User: The target is a response regulatory domain-containing protein from Rhodobacterales.

Target sequence: MSKVLIVDDDPQLRELMERFLSRAGFEVVLCEGPEPALVVISEIDDFDVAVLDVWLGLDSGLDLYDSILQKLPDLPVVFVSGGGGLIPLETTTALADIKGAKTFLYKPFKGDDLVAAVTSALL

Starting nanobody sequence: EVQLVESGGGLVQAGESLRLSCAASGSLDGLLKMGWYRQPPGKQREGVAAIRIDGITNYAESVKGRFAISKANAKNTVYLQMNSLRPEDTAVYYCKVQLLTGSYWGQGTQVTVSS

Model: All structures and outcomes described here are computed predictions, not measurements, and real binding may differ.

User: With each chain numbered sequentially, what does K33Y/R52F do to the nanobody?

Model: It is predicted to weaken binding, so the starting design remains the incumbent, the best so far. There, K33 in CDR1 lies against target W55 and hydrogen bonds to the target backbone at G57, L58 and D59, while R52 in CDR2 also rests on W55. The mutant trades two flexible, positive side chains for rigid rings. It has no reliable placement on the target, and neither mutation can be blamed alone.

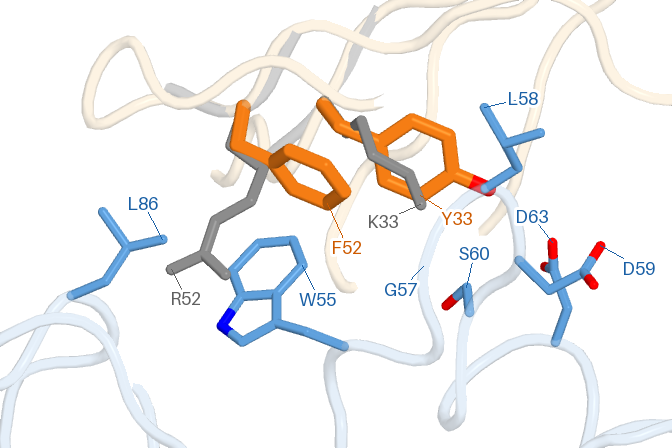
K33Y/R52F overlaid on the earlier pose near target W55 and G57 to S60, with old side chains gray, new ones orange and target residues blue. Only one of the repeated predictions is pictured each time, with dashes for its possible hydrogen bonds; the text counts only contacts that most of the models share.

User: What about L32W/L100V?

Model: Predicted binding is much weaker. In the incumbent, L32 in CDR1 touches target W55, and L100 in CDR3 touches target T91 and L95. Tryptophan might crowd the first site while the shorter valine falls short of the second, but the mutant's pose is too uncertain to tell.

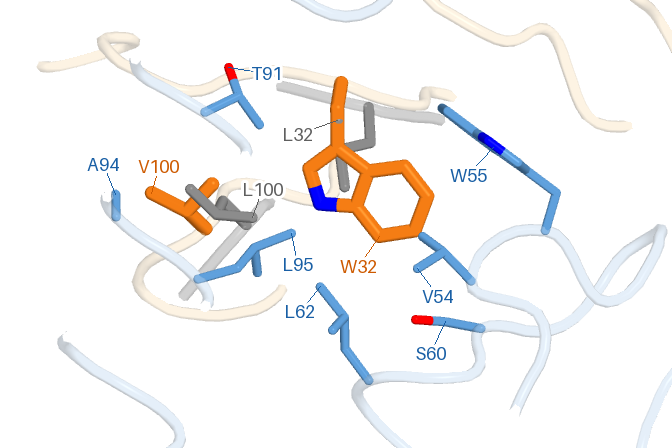
L32W/L100V with target W55, L62, T91 and L95.

User: How does K33F/R52L fare?

Model: It ranks far worse than the starting design. Neither new side chain can form hydrogen bonds, and leucine has less reach than the arginine that meets target W55. No dependable pose emerges to show which change matters.

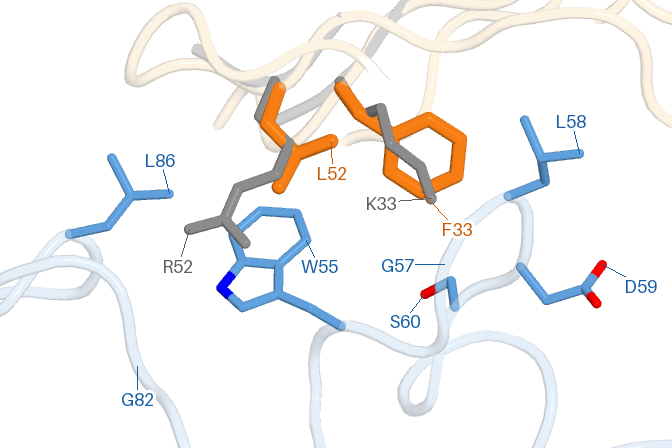
K33F/R52L overlaid on the earlier pose near target W55, D59 and S60.

User: And K33F alone?

Model: This is expected to enhance affinity, and it becomes the incumbent. Binder F33 gives up lysine's hydrogen bonds to the target backbone but packs against target W55, D59 and S60, suggesting that a broad nonpolar surface can serve this loop well. New packing also appears between binder L32 and target L62, binder Q98 and target S60, and binder T101 and target I98. The previous mutant differs only by R52L, so that mutation accounts for its large drop.

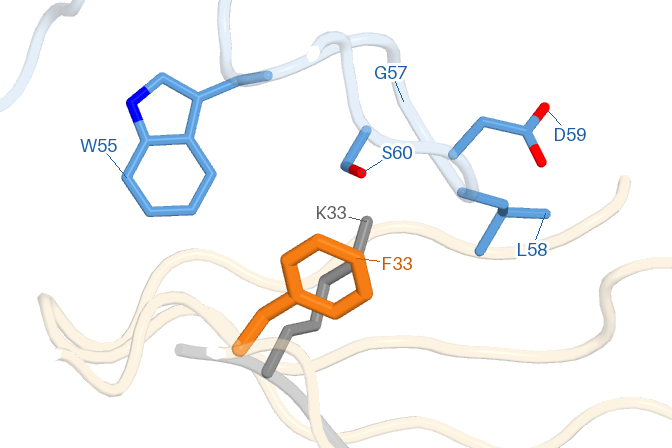
K33F beside target W55 and G57 to S60.

User: With F33 in place, what does F33T/R52I do?

Model: Predicted binding is sharply reduced. The binder loses the ring that covers target W55, D59 and S60, along with the arginine beside W55. Both replacements are short and branched near the backbone, so they may not span the gap, though there is no trustworthy pose to confirm it.

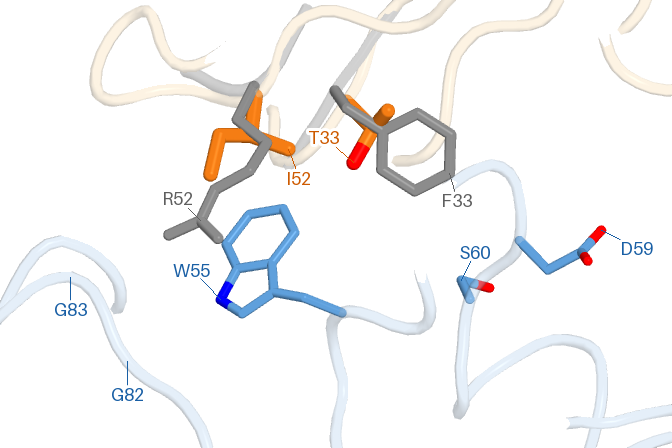
F33T/R52I overlaid on the earlier pose near target W55, D59 and S60.

User: What happens with G30S?

Model: Predicted binding is essentially unchanged, and the incumbent keeps G30. Neither glycine nor serine at this CDR1 position makes a consistent contact with the target, which may be why adding a small polar side chain matters so little.

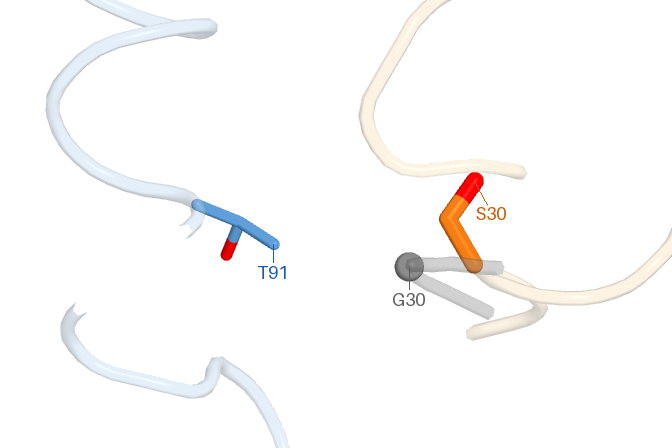
G30S shown with target T91.

User: How about D54I?

Model: It is expected to reduce affinity. Binder D54, in CDR2, lies against target L86, whereas isoleucine meets target G84 instead. The contact between binder T101 and target I98 also disappears. A hydrophobic residue might seem a natural partner for leucine, but the modelled isoleucine does not take up that contact.

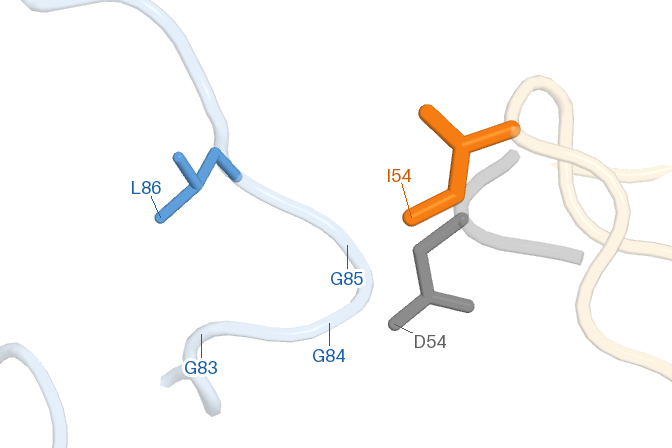
D54I beside target G83, G84, G85 and L86.

User: And D54T at the same position?

Model: That also ranks worse, so D54 stays. Threonine only grazes target G85 and L86. Both replacements remove a negative charge and add a branch next to the backbone, and either change could disturb how CDR2 sits against target L86.

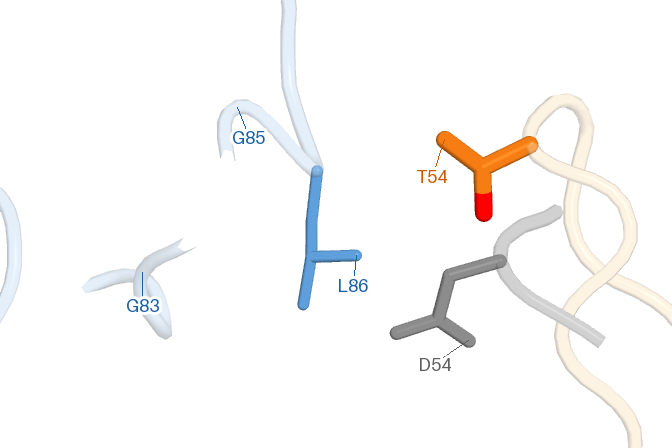
D54T beside target G83, G85 and L86.

User: What is the effect of R52T/I53V?

Model: The pair is predicted to weaken binding greatly. Binder I53 has no persistent target contact in the incumbent, while R52 rests on target W55. Shortening the arginine is therefore the likelier cause, although the mutations come together and the mutant cannot be placed with confidence.

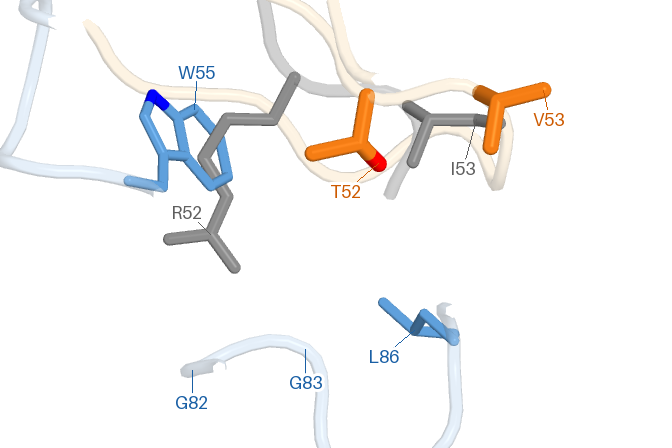
R52T/I53V with target W55, G82, G83 and L86.

User: What does N58I/Q98R give?

Model: It ranks about level with the incumbent and is not carried forward. In CDR2, I58 touches target G57 and L58 just as asparagine does. In CDR3, Q98 hydrogen bonds to and packs against target S60, whereas R98 lies along target L62 and D63 and forms salt bridges with D63 and D66. Binder T101 loses target I98. Arginine suits that acidic helix chemically, but the lost contacts or N58I may offset any gain.

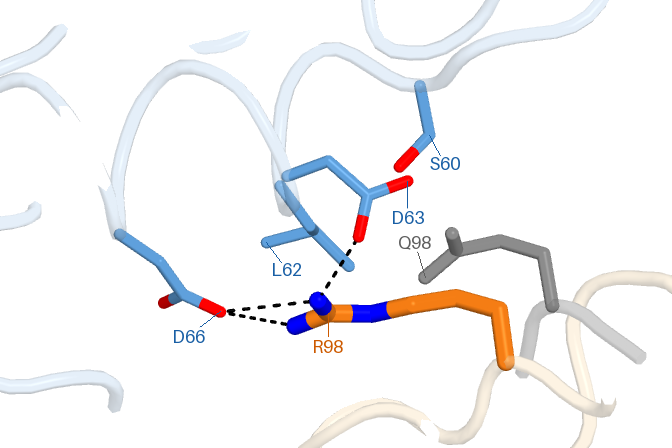
Q98R with target S60, L62, D63 and D66.

User: What about R52P by itself?

Model: Predicted binding is far weaker, and no reliable pose remains. Proline cannot offer target W55 the long side chain and flat, charged tip of arginine, and it may also distort the CDR2 backbone. Here a change at binder position 52 alone is enough for a large loss.

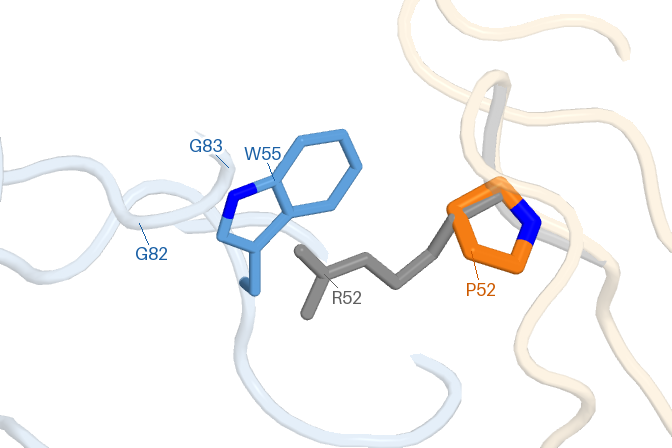
R52P overlaid on the earlier pose near target W55, G82 and G83.

User: How does R52K/S103D compare?

Model: It ranks far worse, with an uncertain pose. Lysine keeps the positive charge but lacks the flat guanidinium group with which arginine can stack on a ring such as target W55. Binder S103, in CDR3, hydrogen bonds to target D63, so an aspartate there could bring two negative charges together. Either mutation might be responsible, which leaves open whether lysine alone is tolerated.

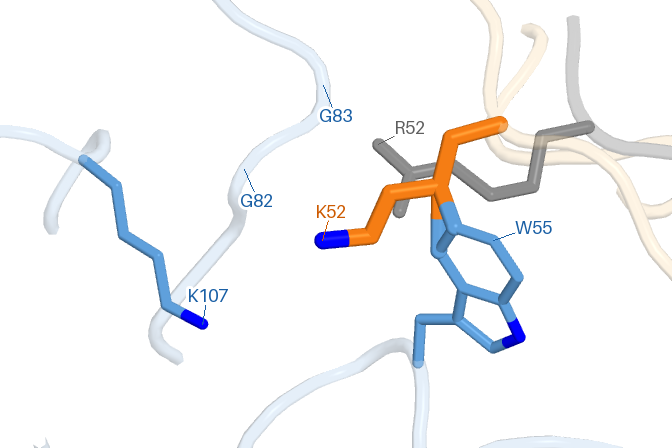
R52K with target W55, G82, G83 and K107.

User: And R52L/N58I?

Model: This is expected to reduce affinity substantially. The incumbent's R52 meets target W55 and its N58 meets target G57 and L58, but the mutant's contacts cannot be read reliably. Since I58 preserves its contacts when paired with Q98R, and R52L is already costly without it, the evidence points to losing the arginine.

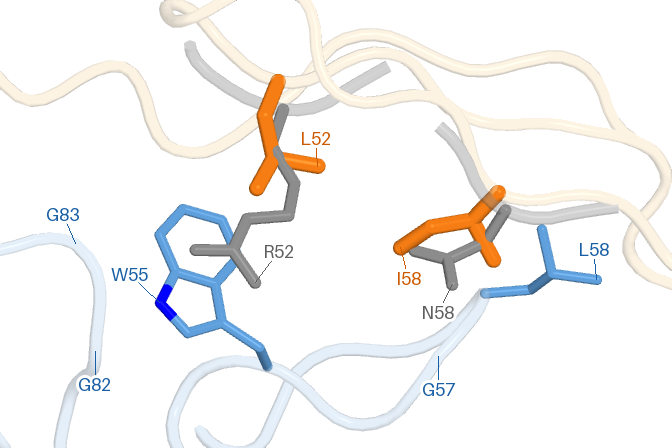
R52L/N58I overlaid on the earlier pose near target W55, G57 and L58.

User: What comes of A50W/Y59M?

Model: Predicted binding is greatly reduced. Binder A50 and Y59, both in CDR2, only brush target L58 in the incumbent. Light contact need not mean spare room: tryptophan may be too bulky for the alanine's site, or removing the tyrosine may unsettle the binder. Without a credible pose, both remain conjecture.

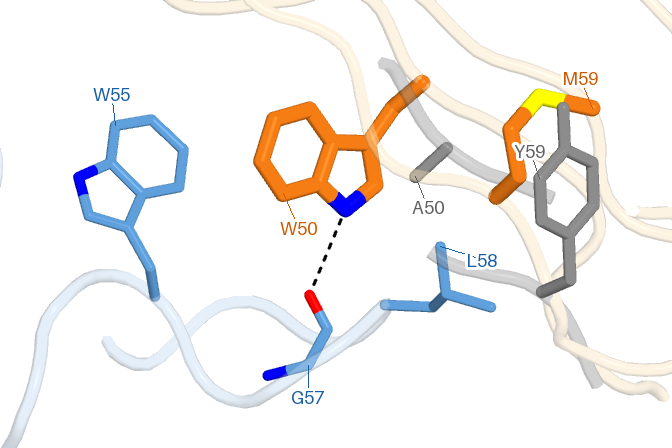
A50W/Y59M with target W55, G57 and L58.

User: What does Q98R/L100W do?

Model: It is predicted to strengthen binding, and both mutations join K33F in the incumbent. Binder R98 again exchanges target S60 for packing against L62 and D63 and salt bridges with D63 and D66. Where binder L100 touches target T91 and L95, W100 reaches a hydrophobic patch of target L62, I87, A94, I98 and F104, a plausible home for a large ring.

Target D59 also gains a hydrogen bond from binder Y37 and a salt bridge from binder K96, while binder F33 loses target W55 and binder T101 loses target I98. The neutral result for N58I/Q98R hints that tryptophan matters, but no mutant isolates it.

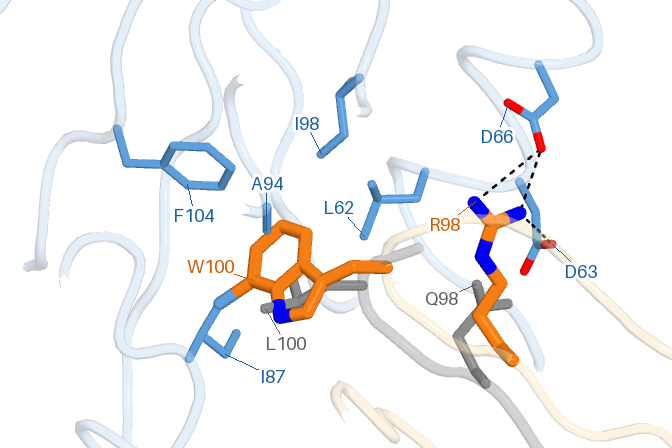
Q98R/L100W with target L62, D63, D66, I87, A94, I98 and F104.

User: From there, how does N58T/K96N fare?

Model: Predicted binding is much weaker, so the incumbent stands. Binder T58 keeps the contacts with target G57 and L58. In CDR3, however, K96 forms salt bridges with target D59 and D63, and the shorter, neutral N96 makes no lasting contact. Losing those bridges is the likely cause, though it is not tested separately. Added packing of binder F33 on target W55 and binder W100 on target V54 does not compensate.

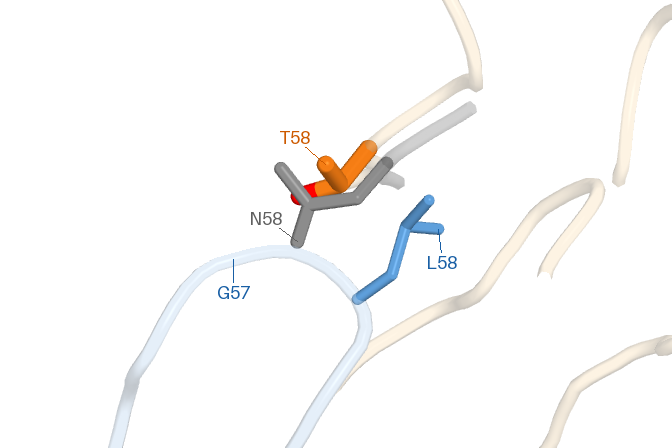
N58T beside target G57 and L58.

User: What about L31F/F33M?

Model: Predicted binding is improved, making this the incumbent. Binder M33 retains the contacts of F33 with target D59 and S60 and recovers target W55, perhaps because a flexible nonpolar chain follows the loop more easily than a rigid ring. Binder N58 loses its contact with target L58. Neither leucine nor phenylalanine at binder position 31 steadily touches the target, so the contacts explain no role for L31F, but an indirect contribution remains possible.

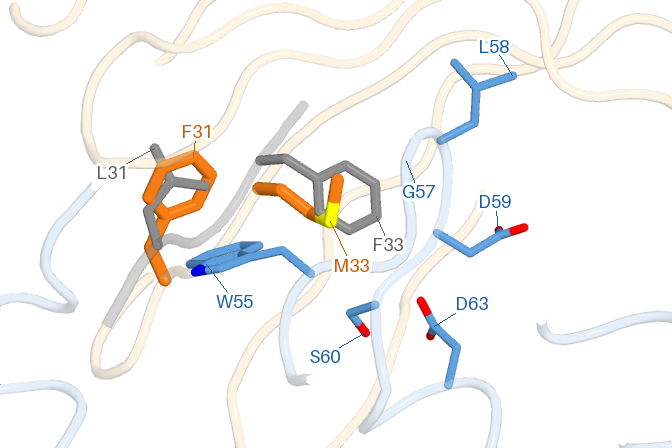
L31F/F33M with target W55, D59, S60 and D63.

User: Which design is best overall?

Model: The one carrying L31F/K33M/Q98R/L100W relative to the start. It ranks far better than the starting nanobody, and its interface is predicted with moderate confidence.

Final sequence: EVQLVESGGGLVQAGESLRLSCAASGSLDGFLMMGWYRQPPGKQREGVAAIRIDGITNYAESVKGRFAISKANAKNTVYLQMNSLRPEDTAVYYCKVRLWTGSYWGQGTQVTVSS

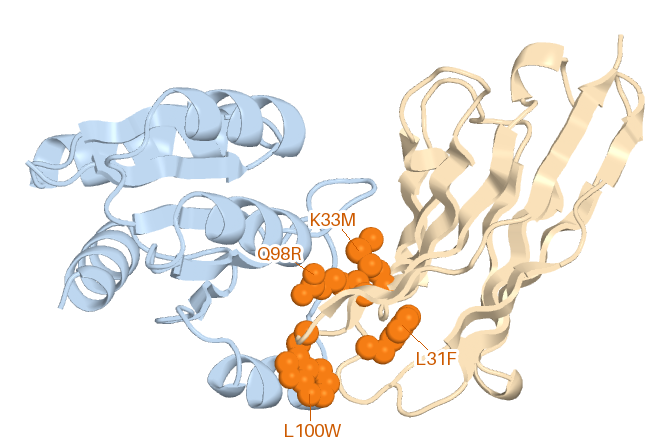
The whole final complex, with the target pale blue, the binder pale orange and the side chains of L31F/K33M/Q98R/L100W as orange spheres.

User: What does this target want from a binder?

Model: The predictions favor close packing around target W55 and its loop. Binder L32, M33, R52 and I53 all meet that tryptophan in the final model. Arginine is favored at 52, since every mutant replacing it ranks worse, while 33 suits a sizeable nonpolar residue, either phenylalanine or, alongside F31, methionine. Further along the loop, binder A50 touches target L58, and Y37 in the binder's framework hydrogen bonds to target D59 and the L58 backbone.

They also favor long, positive side chains facing target D59, D63 and D66, supplied by binder K96 and R98, with neutral S103 hydrogen bonding to D63. Together with R98, a large aromatic residue is favored at binder position 100, although W100 keeps only target I98 as a steady partner in the final model.

The predictions argue against replacing binder R52 or putting isoleucine or threonine at 54. With less certainty, because these mutations come in pairs, they also disfavor removing the charge at binder position 96, adding a negative charge at 103, shrinking 100 to valine, or placing tryptophan at 32 or 50.